Q: The target is an HD domain-containing protein, with this sequence: MEKITEIIAFAKNKLQDDLTGHGFDHAKRVATLASQIAEGEKAQVDKIVLLAAAYLHDTIDDKVVADVTVAISELQQFLQEIGLTVQQQEEIIFIITNMSFSNELGKKVALTAAGQIVQDADRLEALGAIGILRTAYFGGSHQHPLHDPTIKPVNLTNKQEYRKASTVINHFYEKLFLLPDKMNTQTAYHEAMRRQKFMEEFLKEFYQEWEPEEFDRL

The starting minibinder has this sequence: MSPEEREDKLRKRAYRFGINISYFSRQAQSAAEAGDPDASKENAQLAVDSASDFIEWIEENMS

Folding the sequences together gives this model.
């Protein structure tokens, strides 16, 4: 029996109705990116652990589930039922419970090699064209203005500053453009820089449109 | 932050510390059983670090 197929089906079942940008399509792209990063790094990681963590990381996210502890218990039972080893089960749970916390300001938890790759893959989803759309969607759902030149980007070195007034555009500078330097792998760093370059081109165009210029030069 | 949101955040953070301490302790045990004393000591130290972080977090966030 193909354990990865069962993991994919479980993730799809848990994530298929999510409209918040944490849906199954996101999980599938994270799994694809994790595989590409692992290949680029020539990483010696357990591929079941890598793919499981990628597909399942949002199945326990408190933006997706009502009770994280119940969700983790259900996931642990599932992983046991499909016959993963105890070591595989423990590493998957360790990775997915620590991925979001390692993005918080303050103390970091050392992830495994597989965990570092999955974290990089997930962070890449915040960049590029997909990242622009996810940022706008998040800002809209929180009633953030698109842009306000009188509100300057702040340094998000602590959570108190993170909760101040924000704009969609300021989020690029406050968080997203910091991500390439936080990548664990060179493979992800290079892709992150490519995606950031696209976002910088988007911002250049955005500012031109924000203060319109003449456009009769044909 | 509401009192309910703060209590929920505290509970989730405590749960994560428990996961981390248990994970590193079991990795240290597994490495010792595999005859790898360096890996066993490294993971044991990570468990100690996680427990120390938990104590520090308790002192800062729970009265």
């Amino acid at each position: 029996m193909e354990k990865i197929t069962e993991i994919i089906a479980f993730a799809k079942n848990k994530l298929q109705d999510d409209l918040t940008g944490h849906g199954f399509d996101h999980a599938k792209r994270v799994a694809t990116l994790a595989s590409q990063i692992a290949e680029g790094e020539k990483a010696q990681v357990d591929k079941i652990v890598l793919l499981a963590a990628a597909y399942l990381h949002d199945t326990i996210d408190d933006k997706v589930v009502a009770d994280v502890t119940v969700a983790i218990s259900e996931l642990q039972q599932f992983l046991q039922e499909i016959g993963l080893t105890v070591q595989q089960q423990e590493e998957i749970i360790f990775i997915i419970t620590n991925m979001s916390f390692s993005n918080e300001l303050g103390k970091k938890v050392a992830l495994t090699a597989a965990g570092q790759i999955v974290q990089d893959a997930d962070r890449l989803e915040a960049l590029g064209a997909i990242g622009i759309l996810r940022t706008a969607y998040f800002g809209g759902s929180h009633q953030h203005p698109l842009h306000d030149p009188t509100i300057k980007p702040v340094n998000l070195t602590n959570k108190q500053e993170y909760r101040k007034a924000s704009t969609v555009i300021n989020h690029f500078y406050e968080k997203l453009f910091l991500l390439p330097d936080k990548m664990n792998t060179q493979t992800a760093y290079h892709e992150a820089m490519r995606r950031q370059k696209f976002m910088e081109e988007f911002l250049k165009e955005f500012y031109q449109e924000w203060e319109p210029e003449e456009f009769d030069r044909l | 932050m509401s009192p309910e949101e703060r209590e929920d955040k505290l509970r989730k953070r405590a749960y994560r510390f428990g996961i981390n301490i248990s994970y590193f302790s079991r990795q240290a045990q597994s490495a010792a059983e595999a005859g790898d004393p360096d890996a066993s000591k490294e993971n044991a130290q990570l468990a100690v670090d996680s427990a120390s972080d938990f104590i520090e977090w308790i002192e800062e966030n729970m009265s």

A: The structures and binding effects that follow, however plausible, are computed rather than measured.

Q: Does Asp8→Lys, in the binder's first helix, improve binding, or is it a liability?

A: It improves predicted binding and is carried forward. Asp8 has no steady target contact, whereas lysine just reaches Ala66 in a target loop, and binder Lys12 gains packing against target Phe101. A positive charge may also suit a loop that carries the target's Asp62 and Asp67.

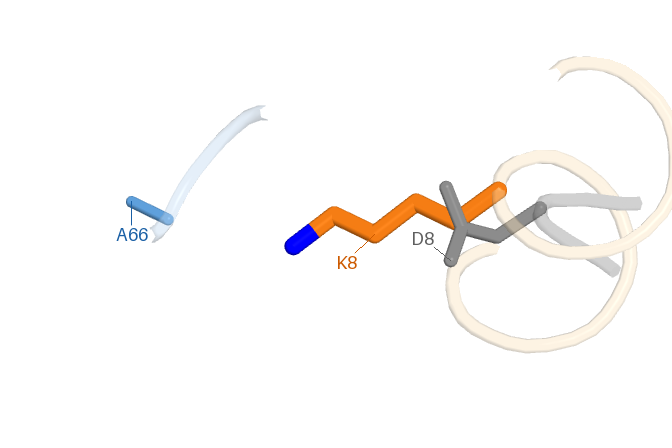
Asp8→Lys beside target Ala66, with the old side chain gray, the new one orange and target residues blue. Each close-up shows one of several predicted models, with close polar atoms joined by dashes; a bond that most other predictions lack is treated as absent in the text.

Q: Would the Phe24→Val variant bind better or worse than the best design so far?

A: Worse, by prediction. From the first helix, Phe24 rests against target Phe94 and Val109. Valine, probably too short to span the gap, keeps neither contact, and binder Glu56 loses its salt bridge to target Lys107.

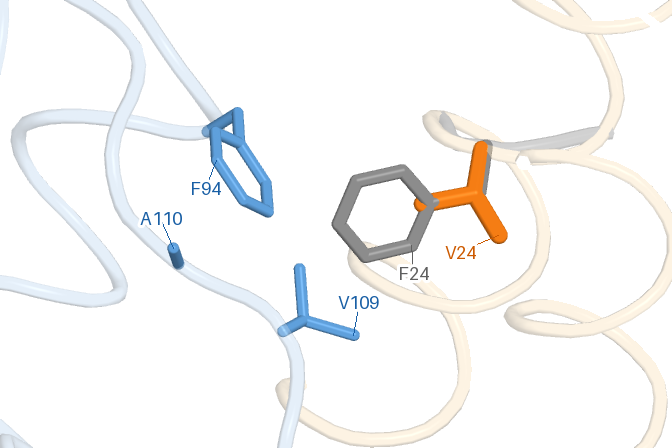
Phe24→Val with target Phe94, Val109 and Ala110.

Q: Does the Tyr23→Asp variant retain, exceed or fall short of the binding of the best design so far?

A: It is predicted to fall far short. Tyr23, on the first helix, lies against target Glu90, Glu91, Phe94 and Thr112. The variant cannot be placed reliably on the target, plausibly because aspartate removes the ring and brings negative charge toward two glutamates.

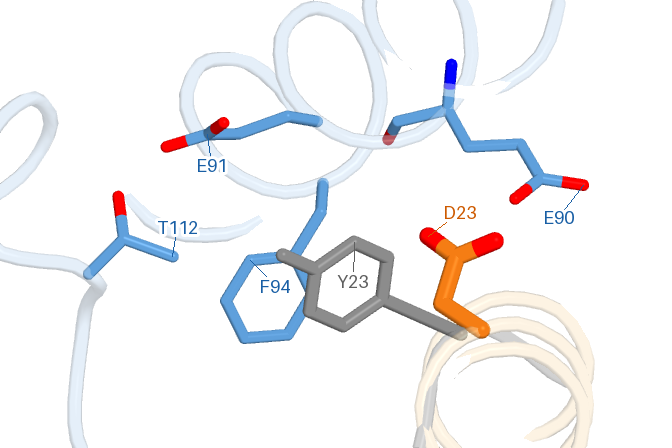
Tyr23→Asp laid onto the earlier design's pose, with target Glu90, Glu91, Phe94 and Thr112.

Q: If the binder carried Arg11→Gln, would its binding get stronger?

A: No, it is expected to weaken. Arg11, in the first helix, forms a salt bridge with the target's loop residue Asp67. Glutamine is shorter and uncharged, and finds no lasting partner.

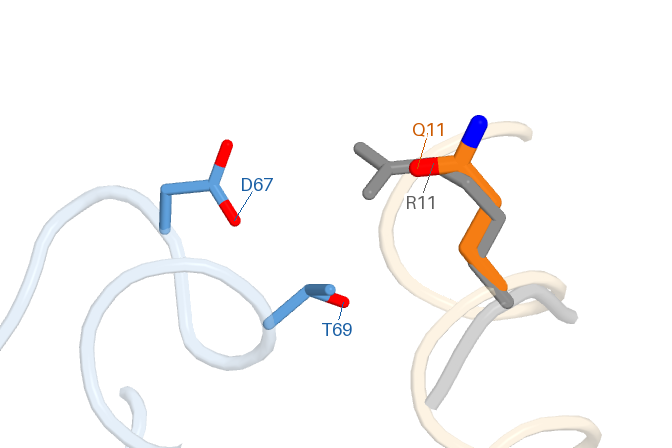
Arg11→Gln with target Asp67 and Thr69.

Q: Is Asn20→Tyr an improvement or a liability?

A: A severe predicted liability. Asn20, on the first helix, sits against target Phe94 and hydrogen-bonds to target Asn98. With tyrosine, no trustworthy binding arrangement emerges, which suggests the ring is too bulky for a site that fits a small amide.

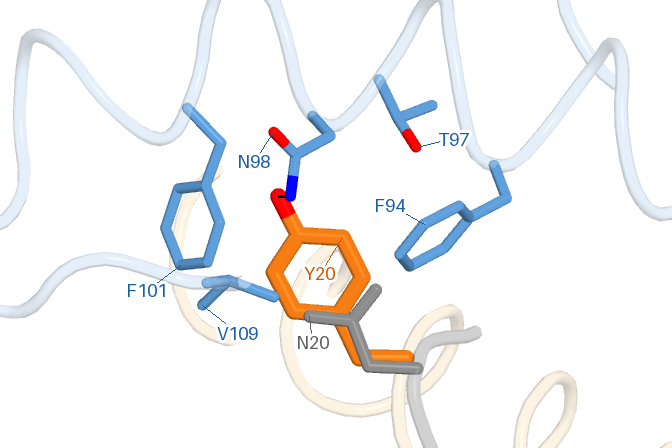
Asn20→Tyr with target Phe94, Thr97, Asn98, Phe101 and Val109.

Q: Would Tyr23→Val bind better or worse than the best design so far?

A: Far worse in the predictions, which leave its position on the target uncertain. Valine adds no charge, so losing the ring's broad contact with target Phe94 and its neighbors seems damaging in itself.

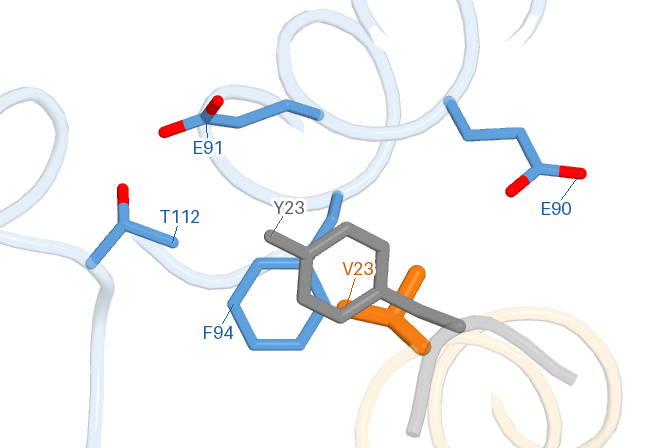
Tyr23→Val with target Glu90, Glu91, Phe94 and Thr112.

Q: Does Tyr23→His match, exceed or fall short of the best design so far?

A: Its computed binding falls far short. Histidine still meets target Glu90 and Phe94, and even hydrogen-bonds to Glu90, but loses target Glu91 and Thr112. The new bond apparently cannot replace the larger ring's coverage.

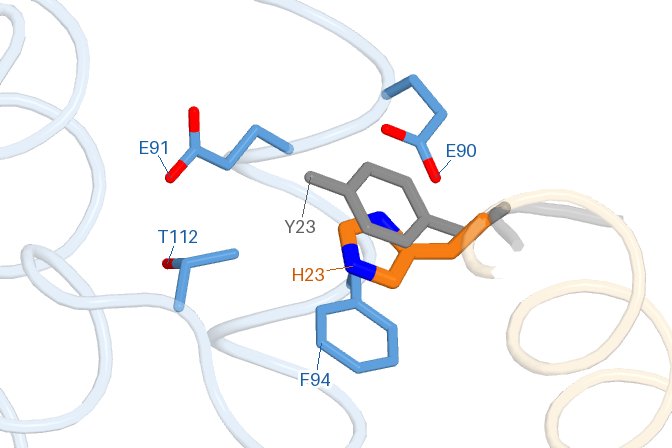
Tyr23→His with target Glu90, Glu91, Phe94 and Thr112.

Q: Would Arg16→Val, in the first helix, strengthen binding?

A: Yes, modelled binding gets stronger, and valine is kept. Arginine hydrogen-bonds to target Asn98 and leans on target Phe101. Valine gives up the bond but nestles against both Phe101 and target Leu105, while binder Ile19 gains contact with target Ile72. A compact nonpolar group seems to suit this patch, even though binder Glu56 loses its salt bridge to target Lys107.

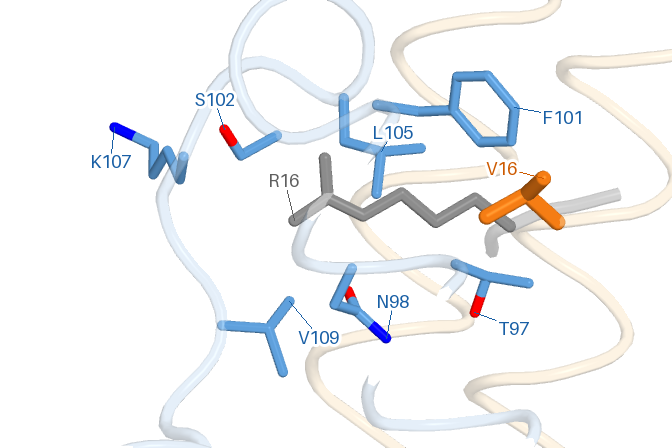
Arg16→Val with target residues including Asn98, Phe101 and Leu105.

Q: Does Tyr23→Ser help or hurt?

A: It hurts predicted binding greatly. Of tyrosine's target partners, serine keeps only Phe94, and binder Ile19 loses target Ile72. A hydroxyl without the ring appears to be a poor substitute.

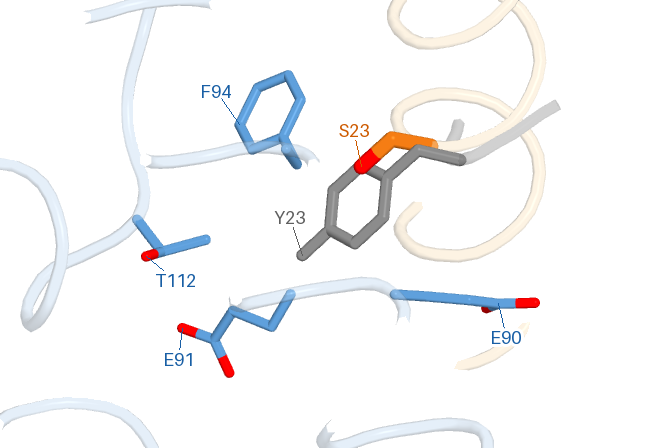
Tyr23→Ser with target Glu90, Glu91, Phe94 and Thr112.

Q: With Val16 now in the binder, would Tyr23→Asp bind better or worse than the best design so far?

A: Again far worse by prediction, with no dependable placement on the target. The nonpolar packing at binder position 16 does not seem to compensate for losing tyrosine.

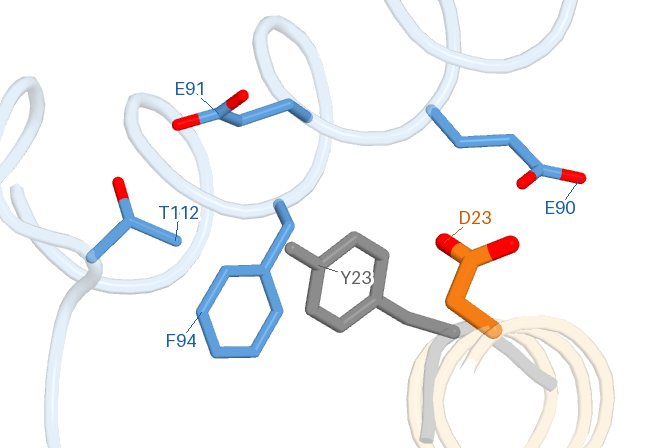
Tyr23→Asp superimposed on the earlier design's pose, with target Glu90, Glu91, Phe94 and Thr112.

Q: Does Ile19→Leu retain, raise or lower binding?

A: It roughly retains predicted binding, so Ile19 stays. This first-helix isoleucine fits against target Ile72 and Ile93, while leucine only grazes target Ile93 and Thr97.

Changes elsewhere may balance out. Binder Lys8 gains a hydrogen bond to the target's Ala66 backbone, and binder Glu56 regains its bridge to target Lys107. Meanwhile, binder Tyr15, Val16 and Tyr23 lose contacts with target Gln76, Leu105 and Glu91, respectively.

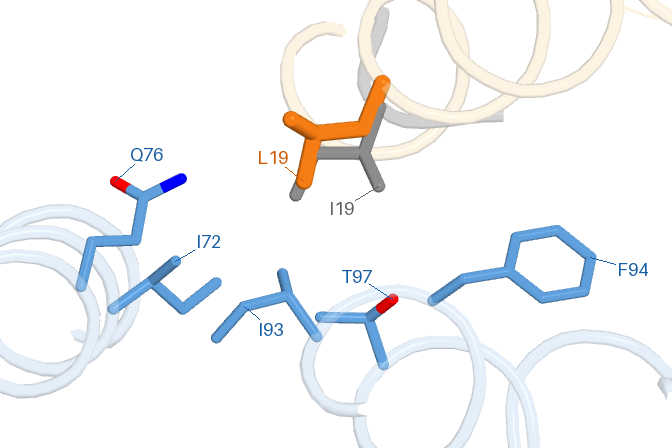
Ile19→Leu with target Ile72, Gln76, Ile93, Phe94 and Thr97.

Q: If the binder carried Ile19→Val, would binding get stronger?

A: No, it is expected to stay about the same, and isoleucine remains. Valine keeps target Ile93 and trades target Ile72 for Phe94. Binder Arg11 and Tyr15 lose their contacts with target Asp67 and Thr69, at little apparent net cost. Position 19 seems to tolerate several branched nonpolar shapes.

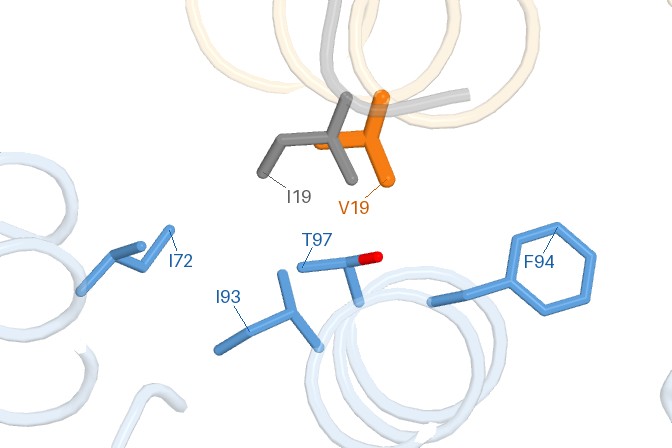
Ile19→Val with target Ile72, Ile93, Phe94 and Thr97.

Q: Does Arg13→Ala, in the first helix, improve binding, or is it a liability?

A: It improves computed binding and is carried forward. Arginine lies along target Glu104 and forms a salt bridge with it, whereas alanine merely brushes target Leu105. Binder Lys8 gains a hydrogen bond to the target's Ala66 backbone and binder Val16 reaches target Thr97, though binder Arg11 loses its bridge to target Asp67. Removing a long side chain may let the helix settle better, but the contacts do not clearly explain the gain.

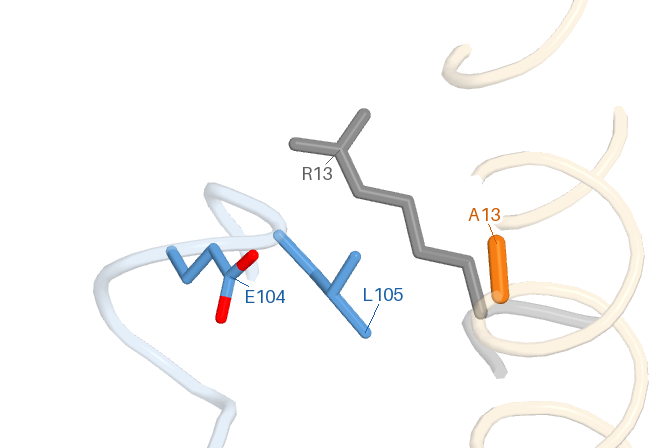
Arg13→Ala with target Glu104 and Leu105.

Q: Would Tyr15→Thr bind better or worse than the best design so far?

A: Better, by prediction, and threonine is kept. On the first helix, tyrosine covers target Thr69 and Ile72 and hydrogen-bonds to target Gln76. Threonine engages only Thr69, through both packing and a hydrogen bond. A short side chain bonding close to the helix may fit better here than a long ring.

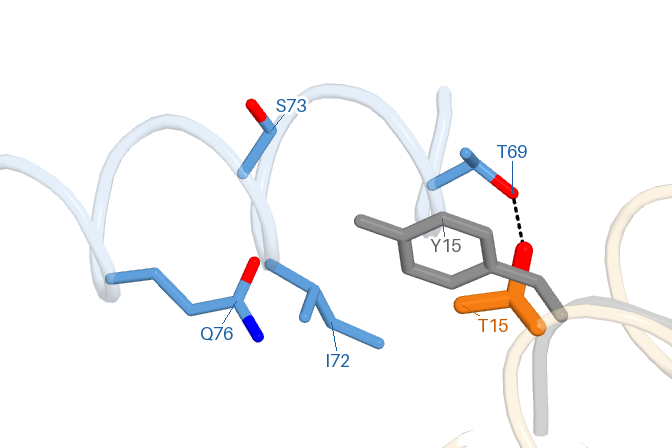
Tyr15→Thr with target Thr69, Ile72, Ser73 and Gln76.

Q: Does Trp57→Asp, in the second helix, match, exceed or fall short of the best design so far?

A: Its modelled binding falls short. Tryptophan rests on target Leu105, while aspartate instead forms a salt bridge with target Lys107. The first helix's contacts also shift. Binder Lys8 and Lys12 gain packing against target Asp62, and binder Lys9 against Leu105, but Lys12 leaves target Val68, and the hydrogen bonds to target Ala66 and Thr69 disappear. The new charge pair probably cannot repay these losses and that of the ring.

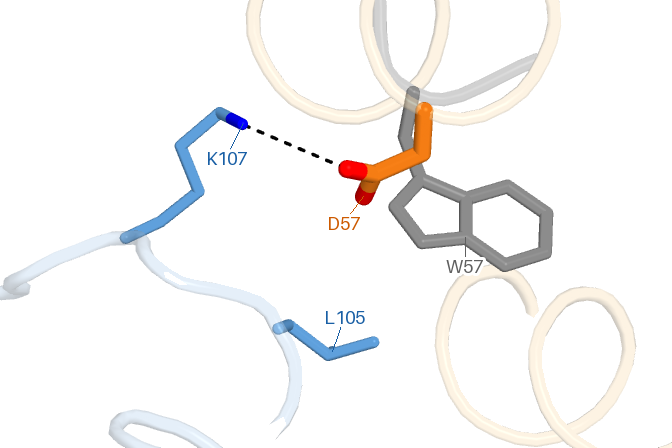
Trp57→Asp with target Leu105 and Lys107.

Q: Would Val16→Ile make binding stronger?

A: No, predicted binding is about the same, so valine stays. Both side chains contact target Thr97, Phe101 and Leu105. The extra carbon brings no new partner, and binder Phe17, Tyr23 and Trp57 lose contact with target Lys107, Glu91 and Leu105, respectively.

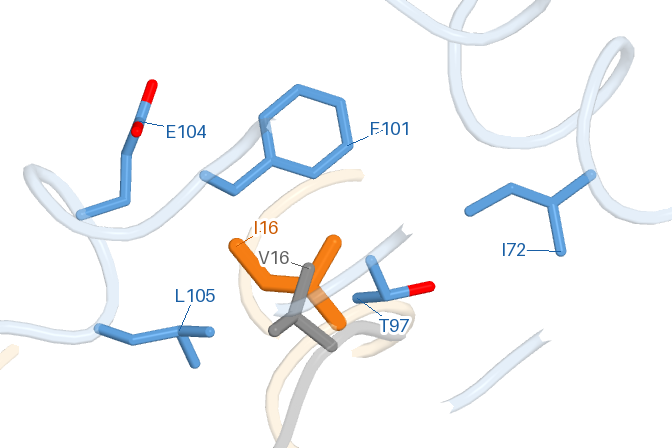
Val16→Ile with target residues including Thr97, Phe101 and Leu105.

Q: Is Val16→Arg, which restores the starting residue, a benefit or a liability?

A: A predicted liability. Arginine hydrogen-bonds to the target's Asn98 and Lys107 backbone and still touches its Phe101 and Leu105, but loses Thr97. Binder Phe17 also parts from target Leu105 and Lys107, and binder Lys12 from target Val68. The long side chain probably costs more in surrounding packing than its hydrogen bonds return.

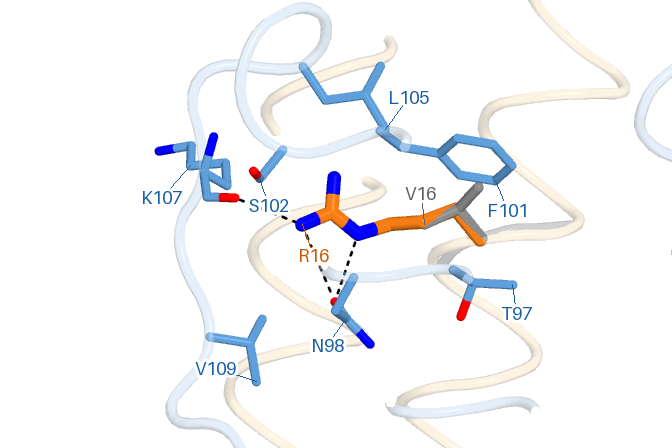
Val16→Arg with target residues including Thr97, Asn98, Phe101, Leu105 and Lys107.

Q: Which design is best overall?

A: The one carrying Asp8→Lys + Arg13→Ala + Tyr15→Thr + Arg16→Val. It is predicted to bind far better than the start, and its interface is modelled with confidence.

Its sequence is: MSPEEREKKLRKAATVFGINISYFSRQAQSAAEAGDPDASKENAQLAVDSASDFIEWIEENMS

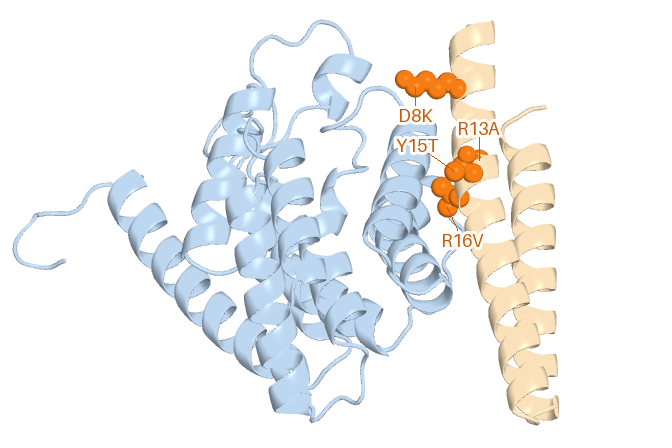
The whole final complex, with the target pale blue, the binder pale orange and side chains that differ from the start as orange spheres.

Q: What does this target want from a binder?

A: The predictions favor a first helix that surrounds target Phe94 with Tyr23, Phe24 and the small amide of Asn20, which also bonds to target Asn98. They favor branched nonpolar side chains nearby: valine or isoleucine at binder position 16, against target Phe101 and Leu105, and isoleucine, leucine or valine at 19. On the second helix, Trp57 adds a large ring against Leu105.

Toward the target's acidic loop, they favor positive side chains at binder positions 8 and 11. Arg11's salt bridge to target Asp67 comes and goes among the variants but is present in the final design. Small residues do well at binder positions 13 and 15, namely alanine and a threonine that bonds to target Thr69.

The predictions argue against shrinking the binder's aromatic residues at 23, 24 or 57, putting a bulky ring at 20, or placing arginine at 13 or 16. An added hydrogen bond or salt bridge tends not to be favored when it costs close packing.